# A minibinder on the helical face of a WXG100 protein

The binder covered a long, mostly helical surface of a WXG100 family type VII secretion target from Mycobacteriaceae. Leucines, valines and aromatic rings ran along this surface, with acidic side chains lining one edge. The binder, 63 residues long, laid two helices against it.

Target sequence: MKQLTVDTDAALNAAQGVSTDAAELRQELARLEREWQDIAHGWKGSAAGAYTALWEQWHDAATKVVQSVSESAQKLNQAAALYTQQDEESANVVRSASPHLTAEMGL

Starting binder sequence: MSFPPFPDDEEEKVEPLRRLIRFFKAAIKEMADNGDDGNVGEIVADLQVIAEEAVKLEKSASS

Folding the sequences together gives this model.
């Protein structure tokens, strides 16, 4: 017993939501980096070293998080598109592909 | 079966990161306004927390 119509609409909305969030985060990070570079150009004191080290640690981690969310958004949109297309195509992907669609566990 | 990202799991990363971006942006503004003055220790302490939280989020994203 499957209720695919409601799940399909929910999946499409969720995939679009994550995709929008990922794009907004990427834009905000780029804006923040520009603001940072504008300020950092003029710093020469000892505080500049501490600020720069913390910026680099933060920016590296934040960039990786945004990258991960972006990759997940692409996978969610691909999965949502497959649900919209056909159930049989999803079954074929499960049967023949190595990647999985569940939280770390196969079905 | 492909590993599926669940939207709720991704939302658990989105809102905290969005908040951390706002905090760092506020810190940048404070640095621009006050620069070399008085608040350096407090700004560094705030940035350390923000950076540590970003690293925690990055570890979660690696799962």
């Amino acid at each position: 017993m499957k209720q695919l119509t409601v799940d399909t609409d929910a999946a499409l909305n969720a995939a679009q939501g994550v995709s929008t969030d990922a794009a907004e985060l990427r834009q905000e990070l780029a804006r923040l980096e520009r603001e940072w570079q504008d300020i950092a150009h003029g710093w020469k004191g000892s505080a500049a070293g501490a600020y720069t080290a913390l910026w680099e640690q933060w920016h590296d981690a934040a960039t990786k998080v945004v990258q991960s969310v972006s990759e997940s958004a692409q996978k969610l949109n691909q999965a949502a598109a497959l649900y919209t297309q056909q159930d049989e195509e999803s079954a074929n992907v499960v049967r023949s592909a190595s990647p999985h669609l569940t939280a770390e566990m196969g079905l | 079966m492909s590993f599926p990202p669940f939207p709720d799991d991704e939302e658990e990363k989105v809102e905290p990161l969005r908040r951390l971006i706002r905090f760092f942006k506020a810190a940048i503004k404070e640095m621009a306004d006050n620069g070399d003055d008085g608040n350096v220790g407090e700004i560094v302490a705030d940035l350390q927390v923000i950076a540590e939280e970003a690293v925690k989020l990055e570890k979660s994203a690696s799962s």

All structures and effects on binding described here were a model's predictions, plausible estimates rather than measurements. Each variant carried mutations in the binder and was compared with the parent, the best design up to that point.

## The ends and middle of the binder's helices

The first variant combined M1F and M31V, and predicted affinity decreased sharply. The binder's Met1 had made no steady contact, whereas its Met31 lay against the target's Trp36, Trp43 and Tyr51. A short, branched valine may not reach those rings, but the variant had no reliable pose, and neither mutation was tested alone.

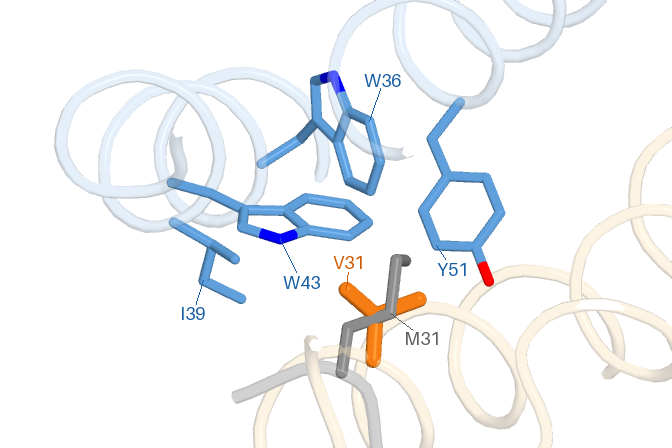
M31V beside the target's Trp36, Ile39, Trp43 and Tyr51, with the old side chain gray, the new one orange and target residues blue. Here and below, any dashes link polar atoms that lie close in one sampled model; the text follows the consensus of the predictions, so the two can differ.

L57F also brought a large decrease in predicted affinity. The binder's Leu57, in helix 2, had rested on the target's Val65. The model could not place the variant with confidence; a rigid ring was perhaps too bulky for this spot.

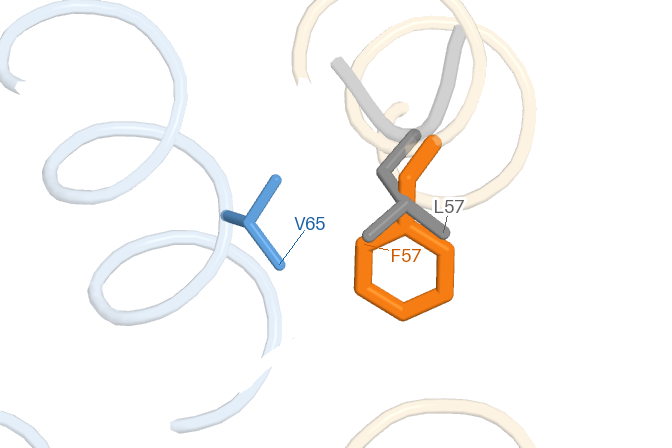
L57F near the target's Val65.

With M1P and V55E together, predicted affinity decreased steeply. Of the two binder residues, only Val55 had a steady contact, with the target's Gln57. Glutamate put a charge in place of that nonpolar surface, but with no dependable pose the two mutations could not be weighed separately.

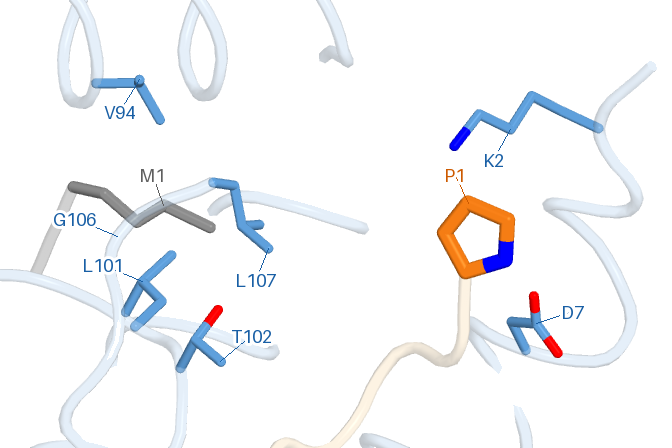
M1P laid onto the parent's pose, with the target's Lys2, Asp7, Val94, Leu101, Thr102, Gly106 and Leu107.

L17S greatly decreased predicted affinity. In helix 1, the binder's Leu17 had nestled among the target's Leu25, Ala62 and Val65. No convincing complex emerged, presumably because a small, polar serine could not fill this hydrophobic patch.

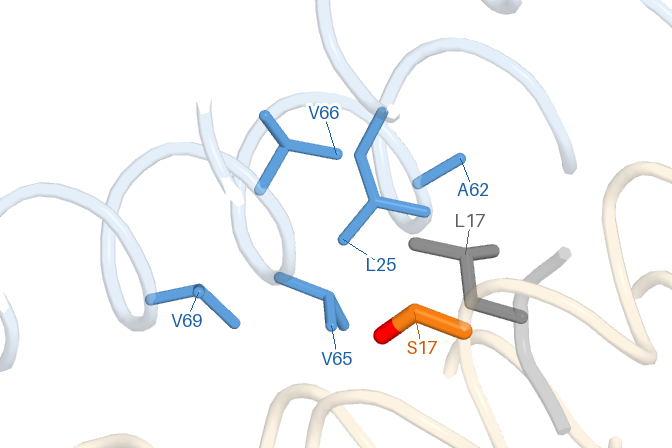
L17S among the target's Leu25, Ala62, Val65, Val66 and Val69.

For A51L, the decrease in predicted affinity was again large. The binder's Ala51 had sat against the target's Gln57 and Trp58. The variant's placement was uncertain, but alanine often lets helices approach closely, and leucine may have held them apart.

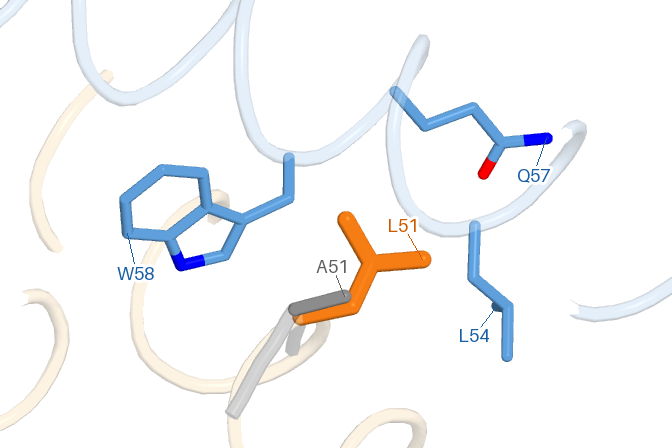
A51L beside the target's Leu54, Gln57 and Trp58.

Pairing V44I with Q48I decreased predicted affinity by a wide margin. The binder's Val44 had touched the target's Tyr51 and Leu54, and its Gln48 had also met Leu54. Added hydrophobicity might seem to suit those partners, yet no trustworthy pose resulted, leaving the cause unclear.

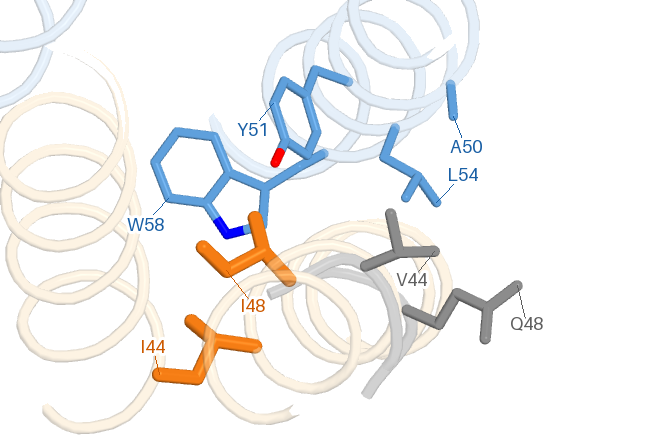
V44I and Q48I laid onto the parent's pose, with the target's Ala50, Tyr51, Leu54 and Trp58.

## The target's tryptophans and their neighbours

I28V decreased predicted affinity. The binder's Ile28 had contacted the target's Leu32, Trp36 and Ile39. Valine, one carbon smaller, kept Leu32 and touched Glu35 but lost the other two. The salt bridge from the binder's Lys25 to the target's Glu35 also disappeared. New hydrogen bonds from the binder's Asp36 to the target's Trp43 and the backbone of Gly45 apparently did not compensate.

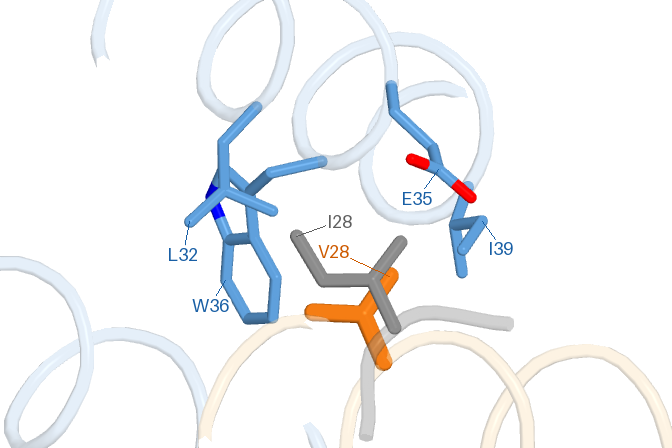
I28V with the target's Leu32, Glu35, Trp36 and Ile39.

Predicted affinity increased with F24Y, and this variant became the parent. The binder's Phe24 had lain against the target's Trp36, Trp55 and Trp58. Tyrosine retained Trp55 and Trp58, exchanged Trp36 for Leu32, and formed a hydrogen bond to the backbone of Trp55. Its hydroxyl thus seemed to add a polar anchor while preserving aromatic packing.

The pose also shifted, so the gain may not have been purely local. The binder's Pro5 left the target, its Phe6 met the target's Leu76, and its Asp9 gained a hydrogen bond to the target's Ser72.

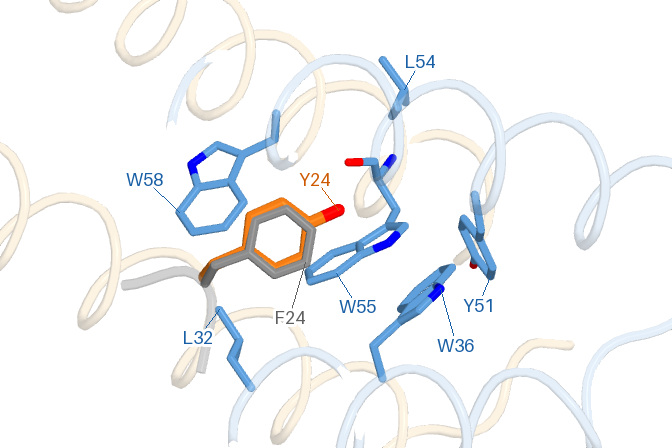
F24Y amid the target's Leu32, Trp36, Tyr51, Leu54, Trp55 and Trp58.

## Charged side chains along the interface

E58D caused a large decrease in predicted affinity. The binder's Glu58 had leaned on the target's Ala61 and Lys64, and the variant had no well-defined pose. Aspartate keeps the charge but is shorter and less favorable in helices, so lost reach or helix stability may have been responsible.

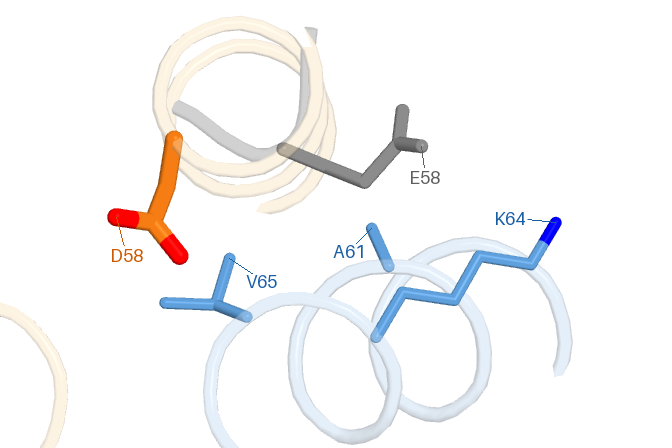
E58D laid onto the parent's pose, with the target's Ala61, Lys64 and Val65.

K25R increased predicted affinity and was carried forward. In the parent, the binder's Lys25 had only packed against the target's Leu32. Arginine formed salt bridges with the target's Glu28 and Glu35, despite coming near the like-charged Arg31. Its broad guanidinium group probably suited the job of spanning the acidic residues. Elsewhere, the binder's Leu17 and Leu20 gained contact with the target's Trp58, while the binder's Met31 and Val40 lost the target's Trp43 and Tyr51, respectively.

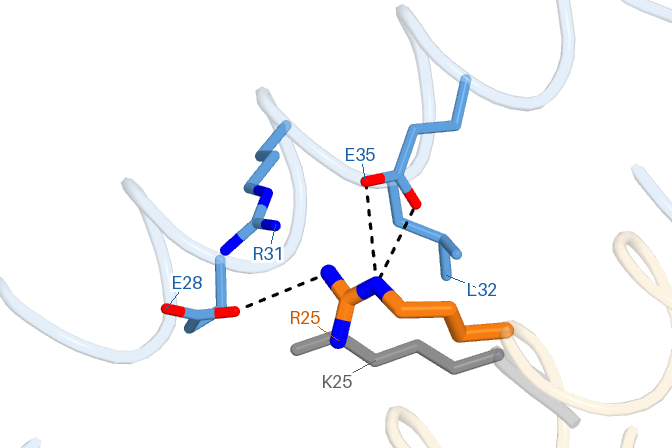
K25R facing the target's Glu28, Arg31, Leu32 and Glu35.

## The binder's connecting loop and helix faces

When D36V and I50L were made together, predicted affinity increased, and both entered the parent. The binder's Asp36, in the loop between its helices, had only grazed the target from Trp43 to Ser46. Valine settled against the target's Trp43 and Tyr51, and its backbone formed a hydrogen bond to Tyr51. Meanwhile, the binder's Leu50 only brushed the target's Trp58, on which Ile50 had rested.

The binder's Tyr24 and Met31 regained the target's Trp36 and Trp43, respectively, although its Leu17 and Leu20 lost Trp58. A nonpolar loop residue beside aromatic rings was a plausible source of the gain, but neither mutation was isolated.

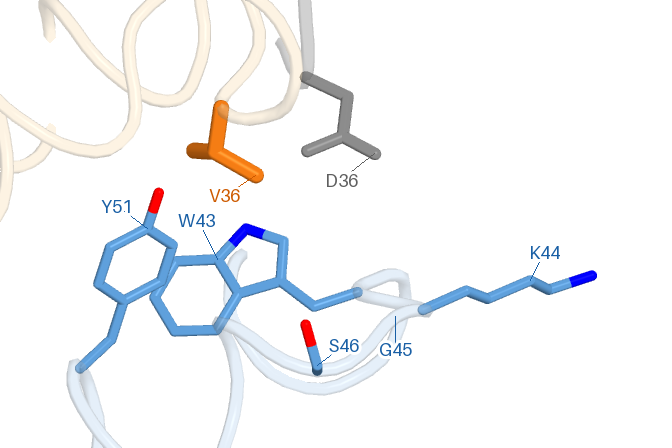
D36V beside the target's Trp43, Lys44, Gly45, Ser46 and Tyr51.

V14T combined with L57F decreased predicted affinity severely and left no credible pose. The binder's Val14 had contacted the target's Asp21, Leu25 and Val69, and its Leu57 still lay on the target's Val65. Threonine brought a hydroxyl to a largely nonpolar site. However, L57F alone had produced a similar result earlier, so the effect of V14T remained unknown.

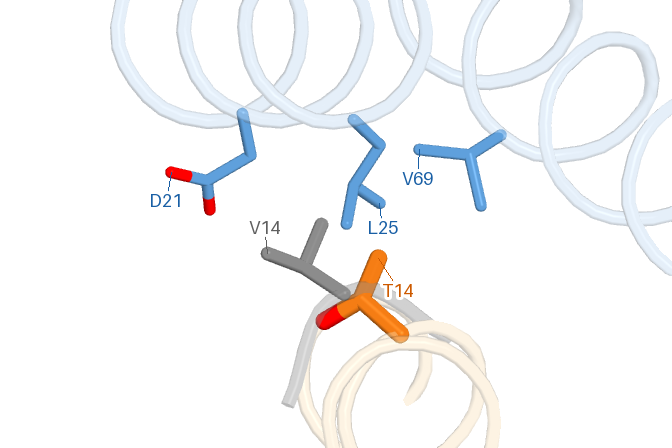
V14T near the target's Asp21, Leu25 and Val69.

## The start of helix 1 and the loop

E10D left predicted affinity essentially unchanged. The binder's Glu10 lay near the target's like-charged Asp21, and the shorter aspartate kept that pairing.

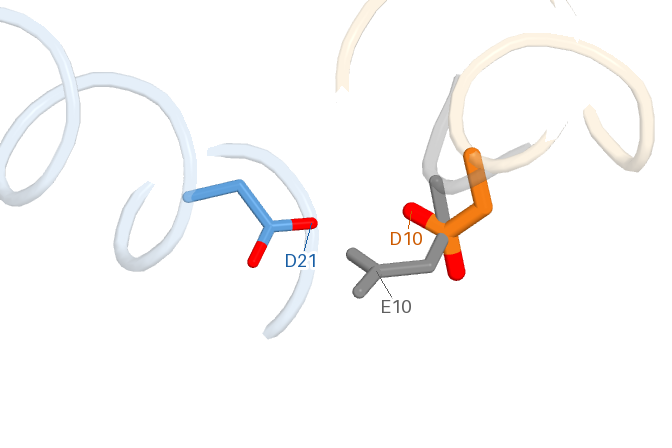
E10D opposite the target's Asp21.

Reversing the charge with E10R made no appreciable difference to predicted affinity either, so the parent kept Glu10. The binder's arginine replaced the like-charge pairing with a salt bridge to the target's Asp21. Taken together, the two variants suggested that charge mattered little here, perhaps because water screened it.

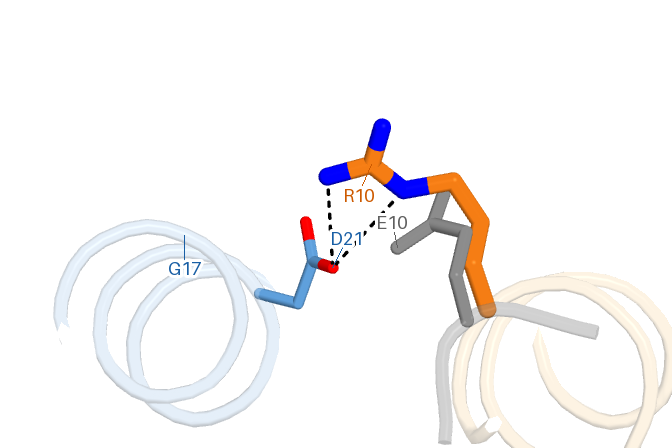
E10R with the target's Gly17 and Asp21.

A variant carrying V14A and V36P showed decreased predicted affinity. The binder's Ala14 scarcely reached the target's Leu25 and Val69, and lost the contact Val14 had made with Asp21. The binder's Pro36 kept the target's Trp43 and the backbone hydrogen bond to Tyr51, but no longer packed against that tyrosine. Both sites lost nonpolar contact, and either could have contributed.

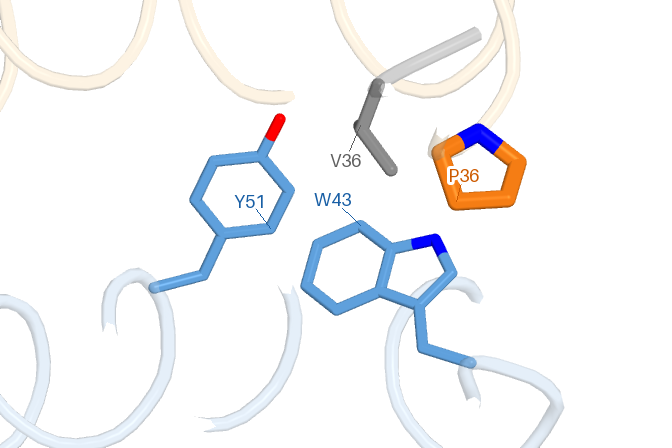
V36P beside the target's Trp43 and Tyr51.

With D9Q, predicted affinity held about level, and the mutation was not kept. Like Asp9, the binder's Gln9 formed a hydrogen bond to the target's Ser72, and it added packing against that serine and Val18. The extra contact brought no evident benefit.

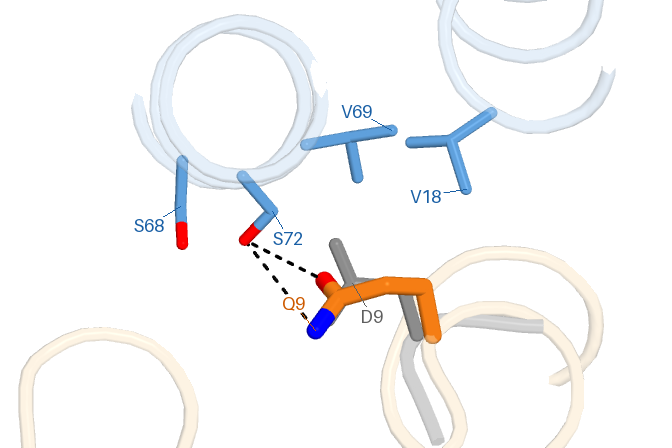
D9Q near the target's Val18, Ser68, Val69 and Ser72.

## The whole interface

The best design carried F24Y, K25R, D36V and I50L. It had a confidently modelled interface and a large increase in predicted affinity over the start.

Final binder sequence: MSFPPFPDDEEEKVEPLRRLIRFYRAAIKEMADNGVDGNVGEIVADLQVLAEEAVKLEKSASS

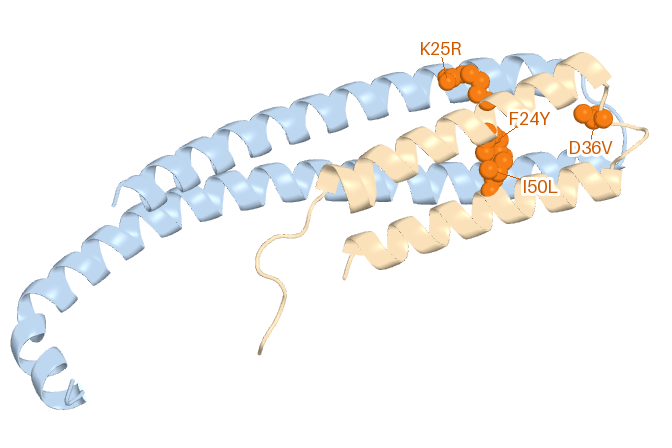
The final complex, with the target pale blue, the binder pale orange and the side chains that differ from the start as orange spheres.

The predictions favored a well-fitted nonpolar strip on helix 1. The binder's Leu17 covered the target's Leu25, Ala62 and Val65, and its Ile28 reached Leu32, Trp36 and Ile39; the smaller replacements tried at these sites decreased predicted affinity. Tyrosine was preferred at binder position 24, among the target's tryptophans, although its hydrogen bond did not persist in the final model. Arginine was preferred at binder position 25, between the target's Glu28 and Glu35.

On helix 2, the predictions favored a small alanine at 51, leucine over phenylalanine at 57, and glutamate over aspartate at 58. Support for the binder's nonpolar Val14, Met31 and Val36 was less direct, since each was changed only alongside another residue. Binder positions 9 and 10 tolerated the polar and charged alternatives tried. Overall, the models favored keeping the hydrophobic side chains of helix 1 large enough to reach the target, and avoiding extra bulk where helix 2 lay close against it.